The surface this nanobody covers on the probable cysteine protease RDL5 from Arabidopsis thaliana is made mostly of loops, with a short piece of helix. It mixes exposed hydrophobic side chains with charged residues and accessible backbone.

Target sequence: LPKSVDWRNEGAVTEVKDQGLCRSCWAFSTVGAVEGLNKIVTGELVTLSEQDLINCNKENNGCGGGKVETAYEFIMNNGGLGTDNDYPYKALNGVCEGRLKEDNKNVMIDGYENLPANDEAALMKAVAHQPVTAVVDSSSREFQLYESGVFDGTCGTNLNHGVVVVGYGTENGRDYWIVKNSRGDTWGEAGYMKMARNIANPRGLCGIAMRASYPLKNSFSTDKVSVA

Starting nanobody: EVQLVESGGGVVQPGGSLRLSCAASGSIFSSMDAAWYRQAPGKQRELVALIMTRGTANSADSVKGRFTISRVNAKDTVYLQMNSLRPEDTALYYCYMGDGRFPDGPTYWGQGTLVTVSS

The two are predicted to dock like this:
Amino acid sequence: LPKSVDWRNEGAVTEVKDQGLCRSCWAFSTVGAVEGLNKIVTGELVTLSEQDLINCNKENNGCGGGKVETAYEFIMNNGGLGTDNDYPYKALNGVCEGRLKEDNKNVMIDGYENLPANDEAALMKAVAHQPVTAVVDSSSREFQLYESGVFDGTCGTNLNHGVVVVGYGTENGRDYWIVKNSRGDTWGEAGYMKMARNIANPRGLCGIAMRASYPLKNSFSTDKVSVA
Amino acid sequence: EVQLVESGGGVVQPGGSLRLSCAASGSIFSSMDAAWYRQAPGKQRELVALIMTRGTANSADSVKGRFTISRVNAKDTVYLQMNSLRPEDTALYYCYMGDGRFPDGPTYWGQGTLVTVSS
Repeated sequence: LPKSVDWRNEGAVTEVKDQGLCRSCWAFSTVGAVEGLNKIVTGELVTLSEQDLINCNKENNGCGGGKVETAYEFIMNNGGLGTDNDYPYKALNGVCEGRLKEDNKNVMIDGYENLPANDEAALMKAVAHQPVTAVVDSSSREFQLYESGVFDGTCGTNLNHGVVVVGYGTENGRDYWIVKNSRGDTWGEAGYMKMARNIANPRGLCGIAMRASYPLKNSFSTDKVSVA
Repeated sequence: EVQLVESGGGVVQPGGSLRLSCAASGSIFSSMDAAWYRQAPGKQRELVALIMTRGTANSADSVKGRFTISRVNAKDTVYLQMNSLRPEDTALYYCYMGDGRFPDGPTYWGQGTLVTVSS
């Protein structure tokens, strides 16, 4: 495995987004992983729609929360994932209408995989190949007030927030994950956290190794979906 | 320490307009996302409109095209412009603020301002 990976350097990560007061981190983390995988497979970075998931993934709960795995299931089974241009983020629940107006824009996935729980080595292997969705405990004050550097502060493992792991590295002898949040670019390091990696607890810091997953996409998959 | 004071409620005929105001005390207003909620008698409180710190503003589908949220940071004030009012818009309207960067941080509610649309 490479000693460091940063999918931002490969053009596989869109701008940091801001979920606002909507509890839709499940949608933002899902979308970020799909955006990255799509760039890796097709060569095109497409900004995809969290609002499509919020409005249309009825088995999740919109701005009331949801699960990443259920969002991947929706994308697989309901004509892919629309673009941000077609379905802009509104930070509130809306009506599921018109999601597939532009057939050429939807991005398909062929499945997803859950990583072995509590195994940062498995997480590192997955991140070396693509951005990966992870779930963390973001409730601690130190997490929420994070500004810069390698975060090694107090946090629990009561998972409550989806994020995207877009890389890993080492800084001044300290291993870290590169974590893309969805709280705007004034949080942390331009919307990112360098989170301590390879800690003693196999769950990983803030539980980052407890519930990670990534989407699957064949090199021959079509990204077009018929309207409706 | 942050307090929200709503004003602008009242009685109005169907088809009429009202503008609600929510003045925030304290110096952190510009870092706050804001929203208006309403609660009709016997109903659950529902989101009506929201505005993010960077200006993205949206209204719930039930009031889309009729209600517009806005903010003026220099006045520490959020507004709800309500047009084409209907009897079903009768409710107690609450201002809400929170910092979206800190989901477990403090949130603030006003006391509410009553809007009555007589049929």

Numbering runs sequentially along each chain, without an antibody numbering scheme. The structures are computed, and each outcome reflects a prediction about the interface, not a measured affinity.

At the start, the binder's CDR2 lies along target Lys90, Ala91 and Leu92 and also reaches Asp18 and Asp185. CDR3 meets target Gln144, Leu145 and Arg183, while CDR1 and CDR3 share target Leu21. This design is the current lead until a variant scores above it.

## Trial 1: L50I

Binder Leu50, in CDR2, rests against target Ala91 and Leu92. With isoleucine here, predicted affinity is higher, and the variant becomes the current lead. Ile50 keeps both contacts and adds target Leu21. Moving the branch closer to the backbone probably fits the side chain better between the two hydrophobic loops.

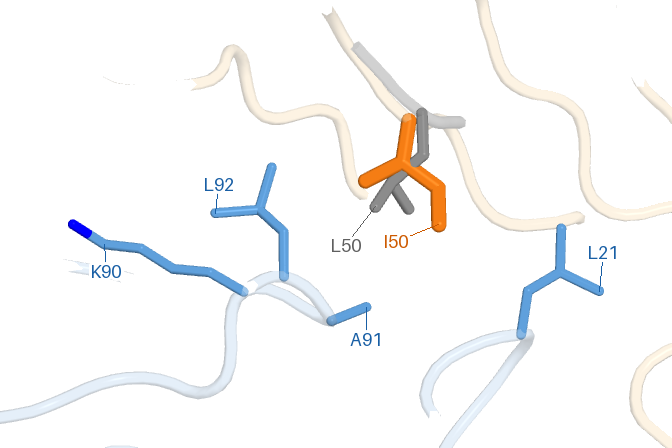
L50I beside target Leu21, Lys90, Ala91 and Leu92, with the old side chain gray, the new one orange and target residues blue. The close-ups each come from a single predicted structure, whose polar contacts are dashed; some don't hold up in repeat predictions, and the text doesn't count them.

## Trial 2: R101D

In CDR3, binder Arg101 lies against target Trp187. The aspartate variant scores far below the current lead and is dropped. The prediction cannot place it reliably on the target. Arginine's long, positively charged side chain suits an aromatic ring, and a short acid probably cannot stand in for it.

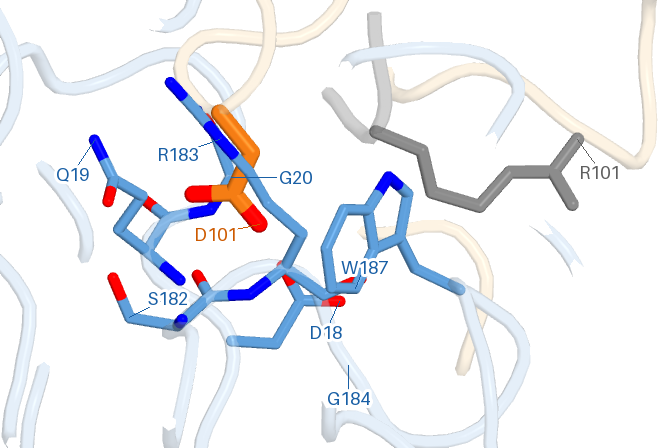
R101D laid onto the earlier design's pose, near target Asp18, Gln19, Arg183 and Trp187.

## Trial 3: N58V

Binder Asn58, in CDR2, hydrogen bonds to the backbone of target Lys90 and contacts Lys90 and Leu92. Valine gives a much lower predicted affinity, so the edit is discarded. No dependable binding geometry emerges. A branched, nonpolar group may crowd the target backbone while offering it no hydrogen bond.

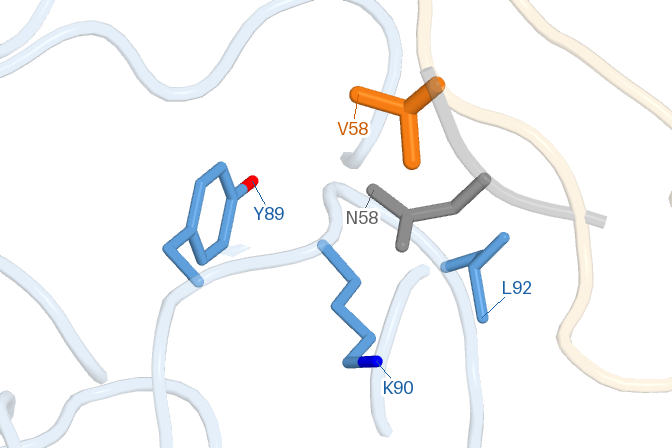
N58V with target Tyr89, Lys90 and Leu92.

## Trial 4: P103L

Binder Pro103, in CDR3, sits against target Gln144 and Arg183. Leucine scores well below it, and proline stays. Leu103 keeps Arg183 but trades Gln144 for Asn160 and His161. Proline restricts the backbone, so it may hold CDR3 in a shape that these new contacts cannot make up for.

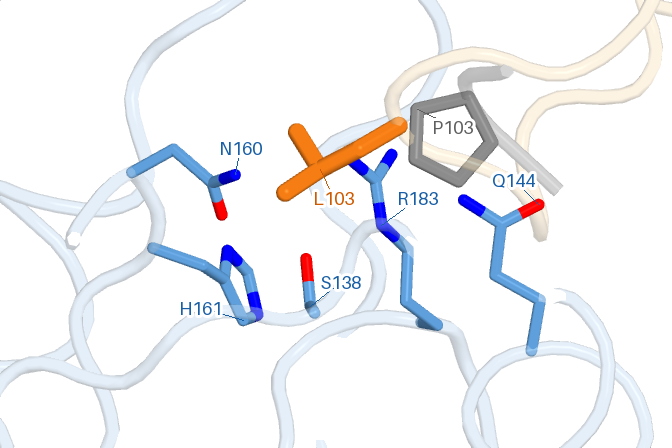
P103L among target Ser138, Gln144, Asn160, His161 and Arg183.

## Trial 5: G100Y

Binder Gly100, also in CDR3, hydrogen bonds through its backbone to target Arg183. Predicted affinity is far lower with tyrosine, which is not kept. The model leaves the nanobody's position uncertain. Plausibly there is no room for a ring, or the loop needs a bend that glycine makes easily.

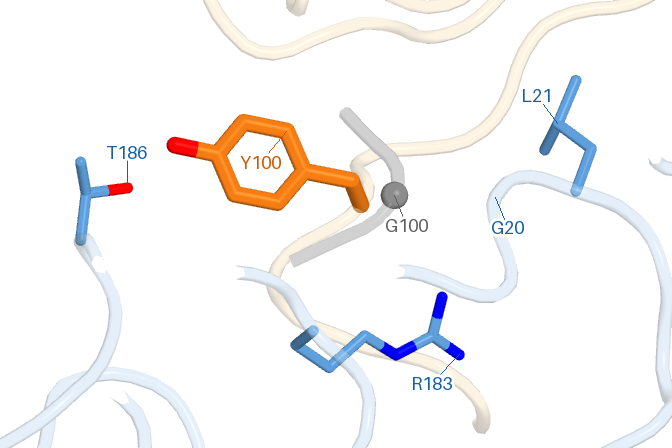
G100Y near target Gly20, Leu21, Arg183 and Thr186.

## Trial 6: S59K

Binder Ser59, in CDR2, only grazes target Leu92. The lysine variant falls far below the current lead and is set aside. It has no trustworthy modelled placement, and such a light original contact does not explain why. Extra length or positive charge near the loop carrying target Lys90 is one possibility.

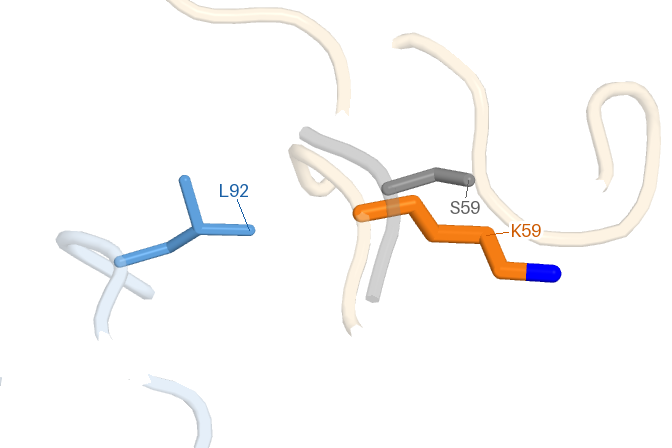
S59K next to target Leu92.

## Trial 7: M52R

Binder Met52, in CDR2, contacts target Asp18. Arginine brings a large drop in predicted affinity, so methionine remains. The complex no longer settles into a credible arrangement. Although arginine could in principle pair with Asp18, its bulky charged tip may not fit where a flexible, neutral side chain does.

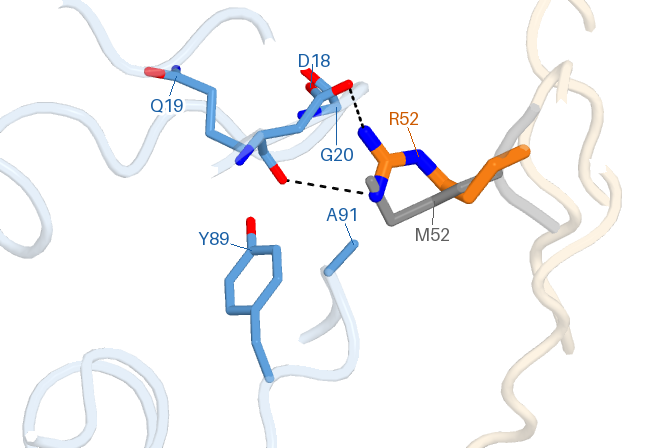
M52R with target Asp18, Gln19, Gly20, Tyr89 and Ala91.

## Trial 8: D33S

In CDR1, binder Asp33 lies against target Leu21. Serine scores below the current lead and is not carried forward. Ser33 still touches Leu21, so the contacts leave the difference unexplained. Aspartate might help organize the neighboring binder loops.

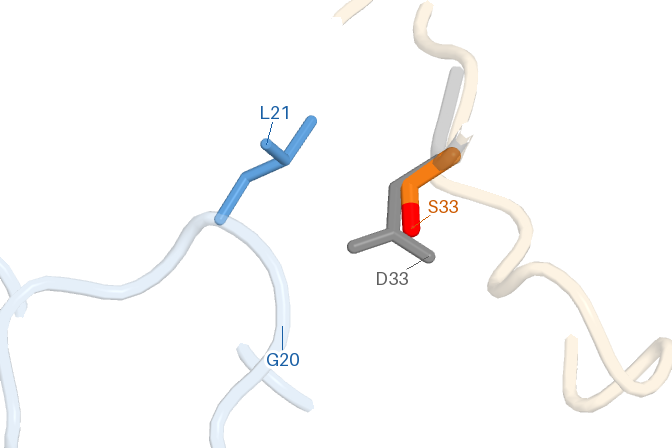
D33S beside target Gly20 and Leu21.

## Trial 9: N58S

This edit returns to binder Asn58, with its hydrogen bond to the target Lys90 backbone and its contacts with Lys90 and Leu92. Predicted affinity is higher with serine, which joins Ile50 in the current lead. Ser58 preserves all those interactions. Taken with the valine result, this suggests a tight spot where a smaller polar side chain fits more comfortably.

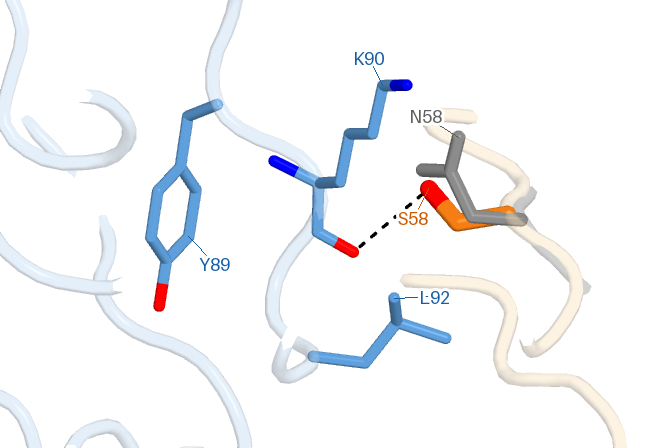
N58S with target Tyr89, Lys90 and Leu92.

## Trial 10: S58G and D104T

Binder Ser58 bonds to the target Lys90 backbone and touches Lys90 and Leu92, while Asp104 in CDR3 hydrogen bonds to target Gln144. Together the edits score above the current lead, and both are kept.

Gly58 gives up its hydrogen bond and only brushes Lys90 and Leu92. Thr104 nestles against Gln144, hydrogen bonding through both side chain and backbone. Elsewhere, binder Met52 gains target Gly20, Thr56 gains Tyr89, and Asp61 gains Gly94. Glycine may let CDR2 sit closer, and threonine may hold Gln144 better, but neither edit can be credited separately.

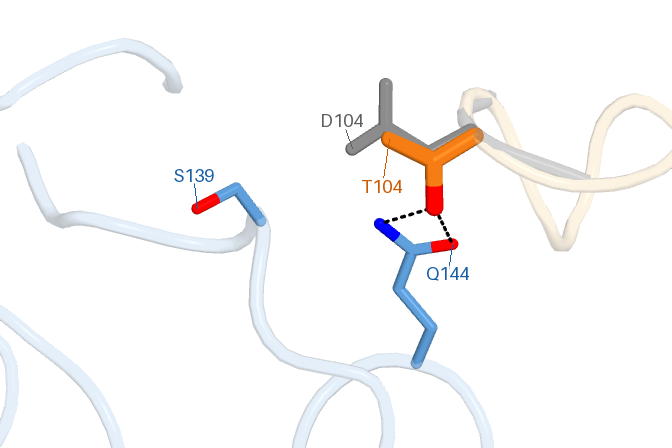
D104T with target Ser139 and Gln144.

## Trial 11: D33N and Y96W

Binder Asp33 in CDR1 and Tyr96 in CDR3 both contact target Leu21. The double variant has a far lower predicted affinity, and neither edit survives. Trp96 still meets Leu21, but Asn33 only skims Gly20 and Leu21, and binder Met52 loses contact with target Ala91. The larger ring may push the surfaces apart, or the lost charge may matter; this trial cannot distinguish them.

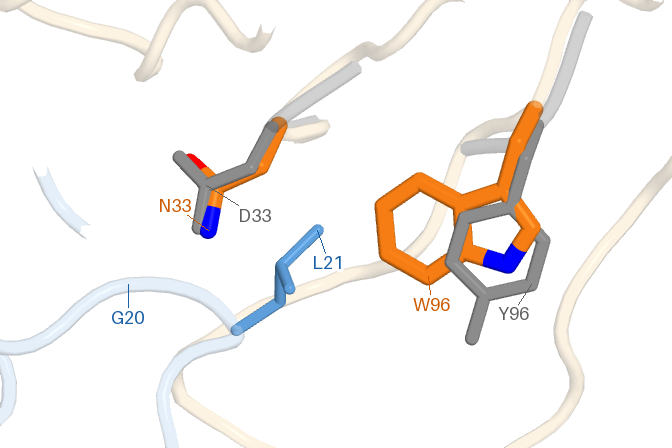
D33N and Y96W around target Gly20 and Leu21.

## Trial 12: R101Y

In the current lead, binder Arg101 hydrogen bonds to target Thr186 as well as lying against Trp187. Tyrosine scores far below arginine and is rejected. Where this variant would sit is unclear. With both an acid and an aromatic ring faring poorly, the site probably favors arginine's combination of reach, charge and hydrogen bond donors.

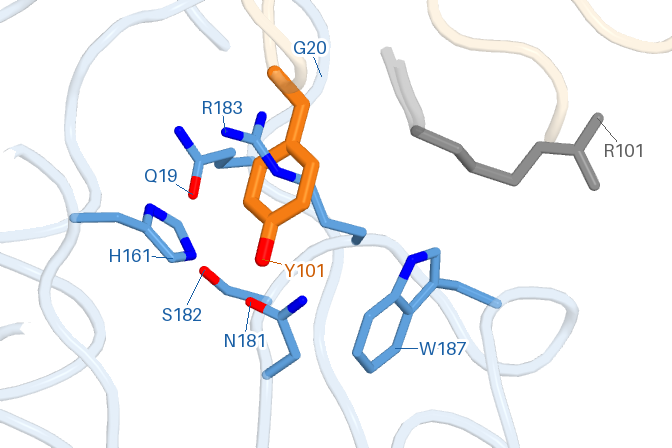
R101Y laid onto the earlier design's pose, near target Gln19, His161, Arg183 and Trp187.

## Trial 13: R54T

Binder Arg54, in CDR2, forms a salt bridge with target Asp185. Predicted affinity is lower with threonine, so arginine stays. Thr54 makes no persistent contact with the target. It is short and uncharged, and the missing salt bridge is the likely cost.

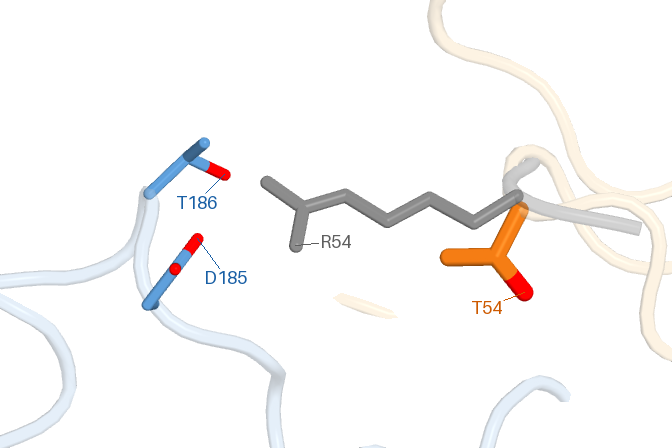
R54T near target Asp185 and Thr186.

## Trial 14: I50L and G58S

Binder Ile50 contacts target Leu21, Ala91 and Leu92, and Gly58 lightly touches Lys90 and Leu92. Restoring the earlier residues, with Thr104 still present, scores below the current lead, which stands.

Ser58 recovers its hydrogen bond to the Lys90 backbone, but Leu50 misses Leu21, and binder Met52 loses target Gly20, Tyr89 and Ala91. Close seating of CDR2 seems to be worth more than that bond, although the two edits' shares remain unknown.

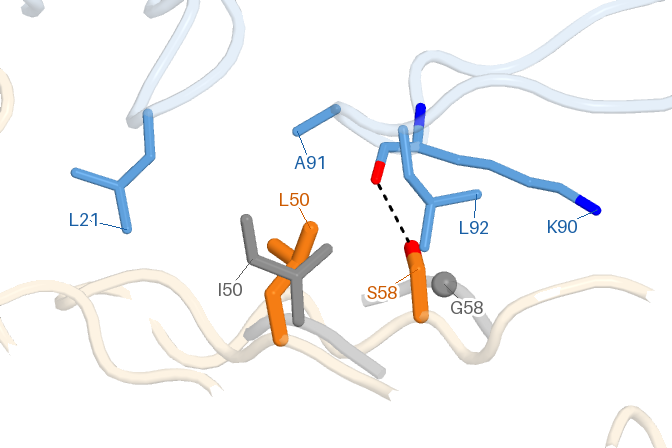
I50L and G58S with target Leu21, Lys90, Ala91 and Leu92.

## Trial 15: Y96M and P103L

Binder Tyr96 rests on target Leu21, and Pro103 on Gln144 and Arg183. Predicted affinity is much lower for this pair, and both edits are dropped.

Met96 keeps Leu21, while Leu103 shifts to target Ser139. Binder Arg101 loses its hydrogen bond to Thr186, Thr104 loses its backbone bond to Gln144, and Asp61 leaves Gly94. P103L was already very costly alone, so a disturbed CDR3 could account for the result, leaving methionine's effect unresolved.

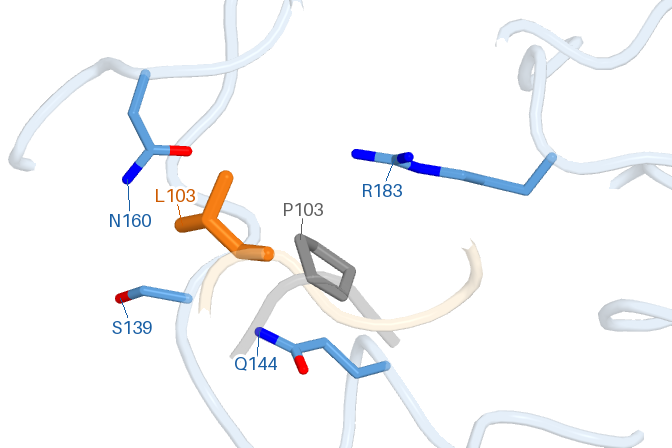
P103L near target Ser139, Gln144, Asn160 and Arg183.

## Trial 16: F102W

Binder Phe102, in CDR3, lies against the helical target residues Gln144 and Leu145. The tryptophan variant scores far below the current lead and is not adopted. Trp102 touches Ser138, Phe143, Gln144, Arg183 and Trp187 and hydrogen bonds to the Gln144 backbone, but leaves Leu145. These wider contacts do not explain the drop, though accommodating the bigger ring may strain the loop.

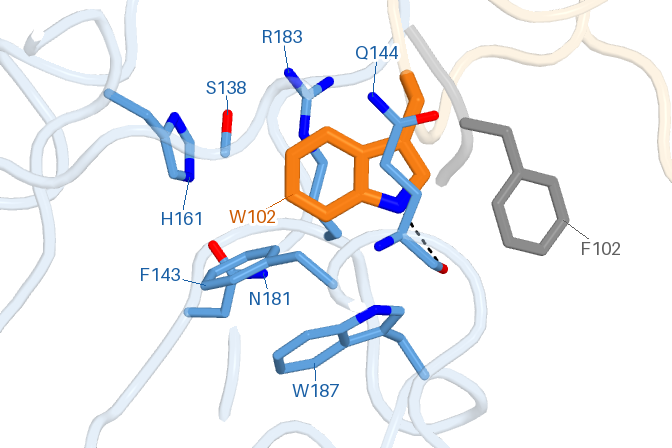
F102W among target Ser138, Phe143, Gln144, Arg183 and Trp187.

## The resulting design

The best design overall comes from trial 10 and differs from the start by L50I, N58G and D104T. It scores far above the starting nanobody, and its interface is predicted with confidence.

Final sequence: EVQLVESGGGVVQPGGSLRLSCAASGSIFSSMDAAWYRQAPGKQRELVAIIMTRGTAGSADSVKGRFTISRVNAKDTVYLQMNSLRPEDTALYYCYMGDGRFPTGPTYWGQGTLVTVSS

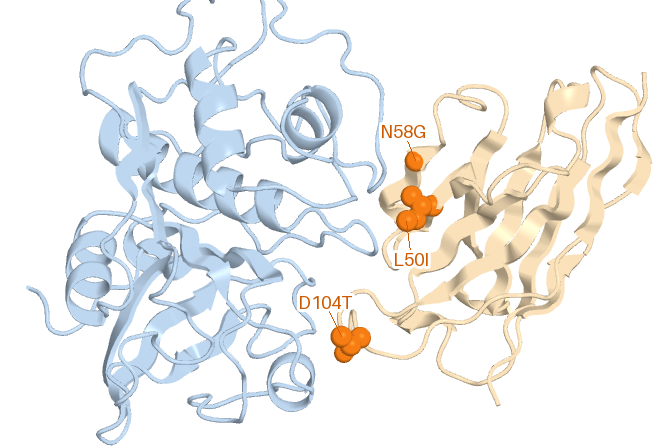
The whole final complex, with the target pale blue, the binder pale orange and side chains that differ from the start as orange spheres.

## What this target wants from a binder

On the CDR2 side, the predictions favor a close fit. Binder Ile50 spans target Leu21, Ala91 and Leu92, and flexible, neutral Met52 lies among Asp18, Gly20, Tyr89 and Ala91. Position 58 does best small: serine improves on asparagine, and glycine is favored in company with Thr104. Binder Arg54 supplies a positive partner for target Asp185. Asp33 and Tyr96 are worth retaining around target Leu21, though Tyr96 was never changed alone.

In CDR3, the predictions favor Gly100 for its backbone bond to target Arg183, Arg101 against Thr186 and Trp187, Phe102 on Gln144 and Leu145, and Pro103 against Gln144 and Arg183. In the best design, small, polar Thr104 adds hydrogen bonds to Gln144.

They argue against bulkier side chains at binder positions 100, 102 and 103, replacing either arginine, valine at 58, and long positive side chains at 52 or 59. Extra contacts do not guarantee a higher predicted affinity here, and the favored edits are modest ones that keep the existing loops close to the target.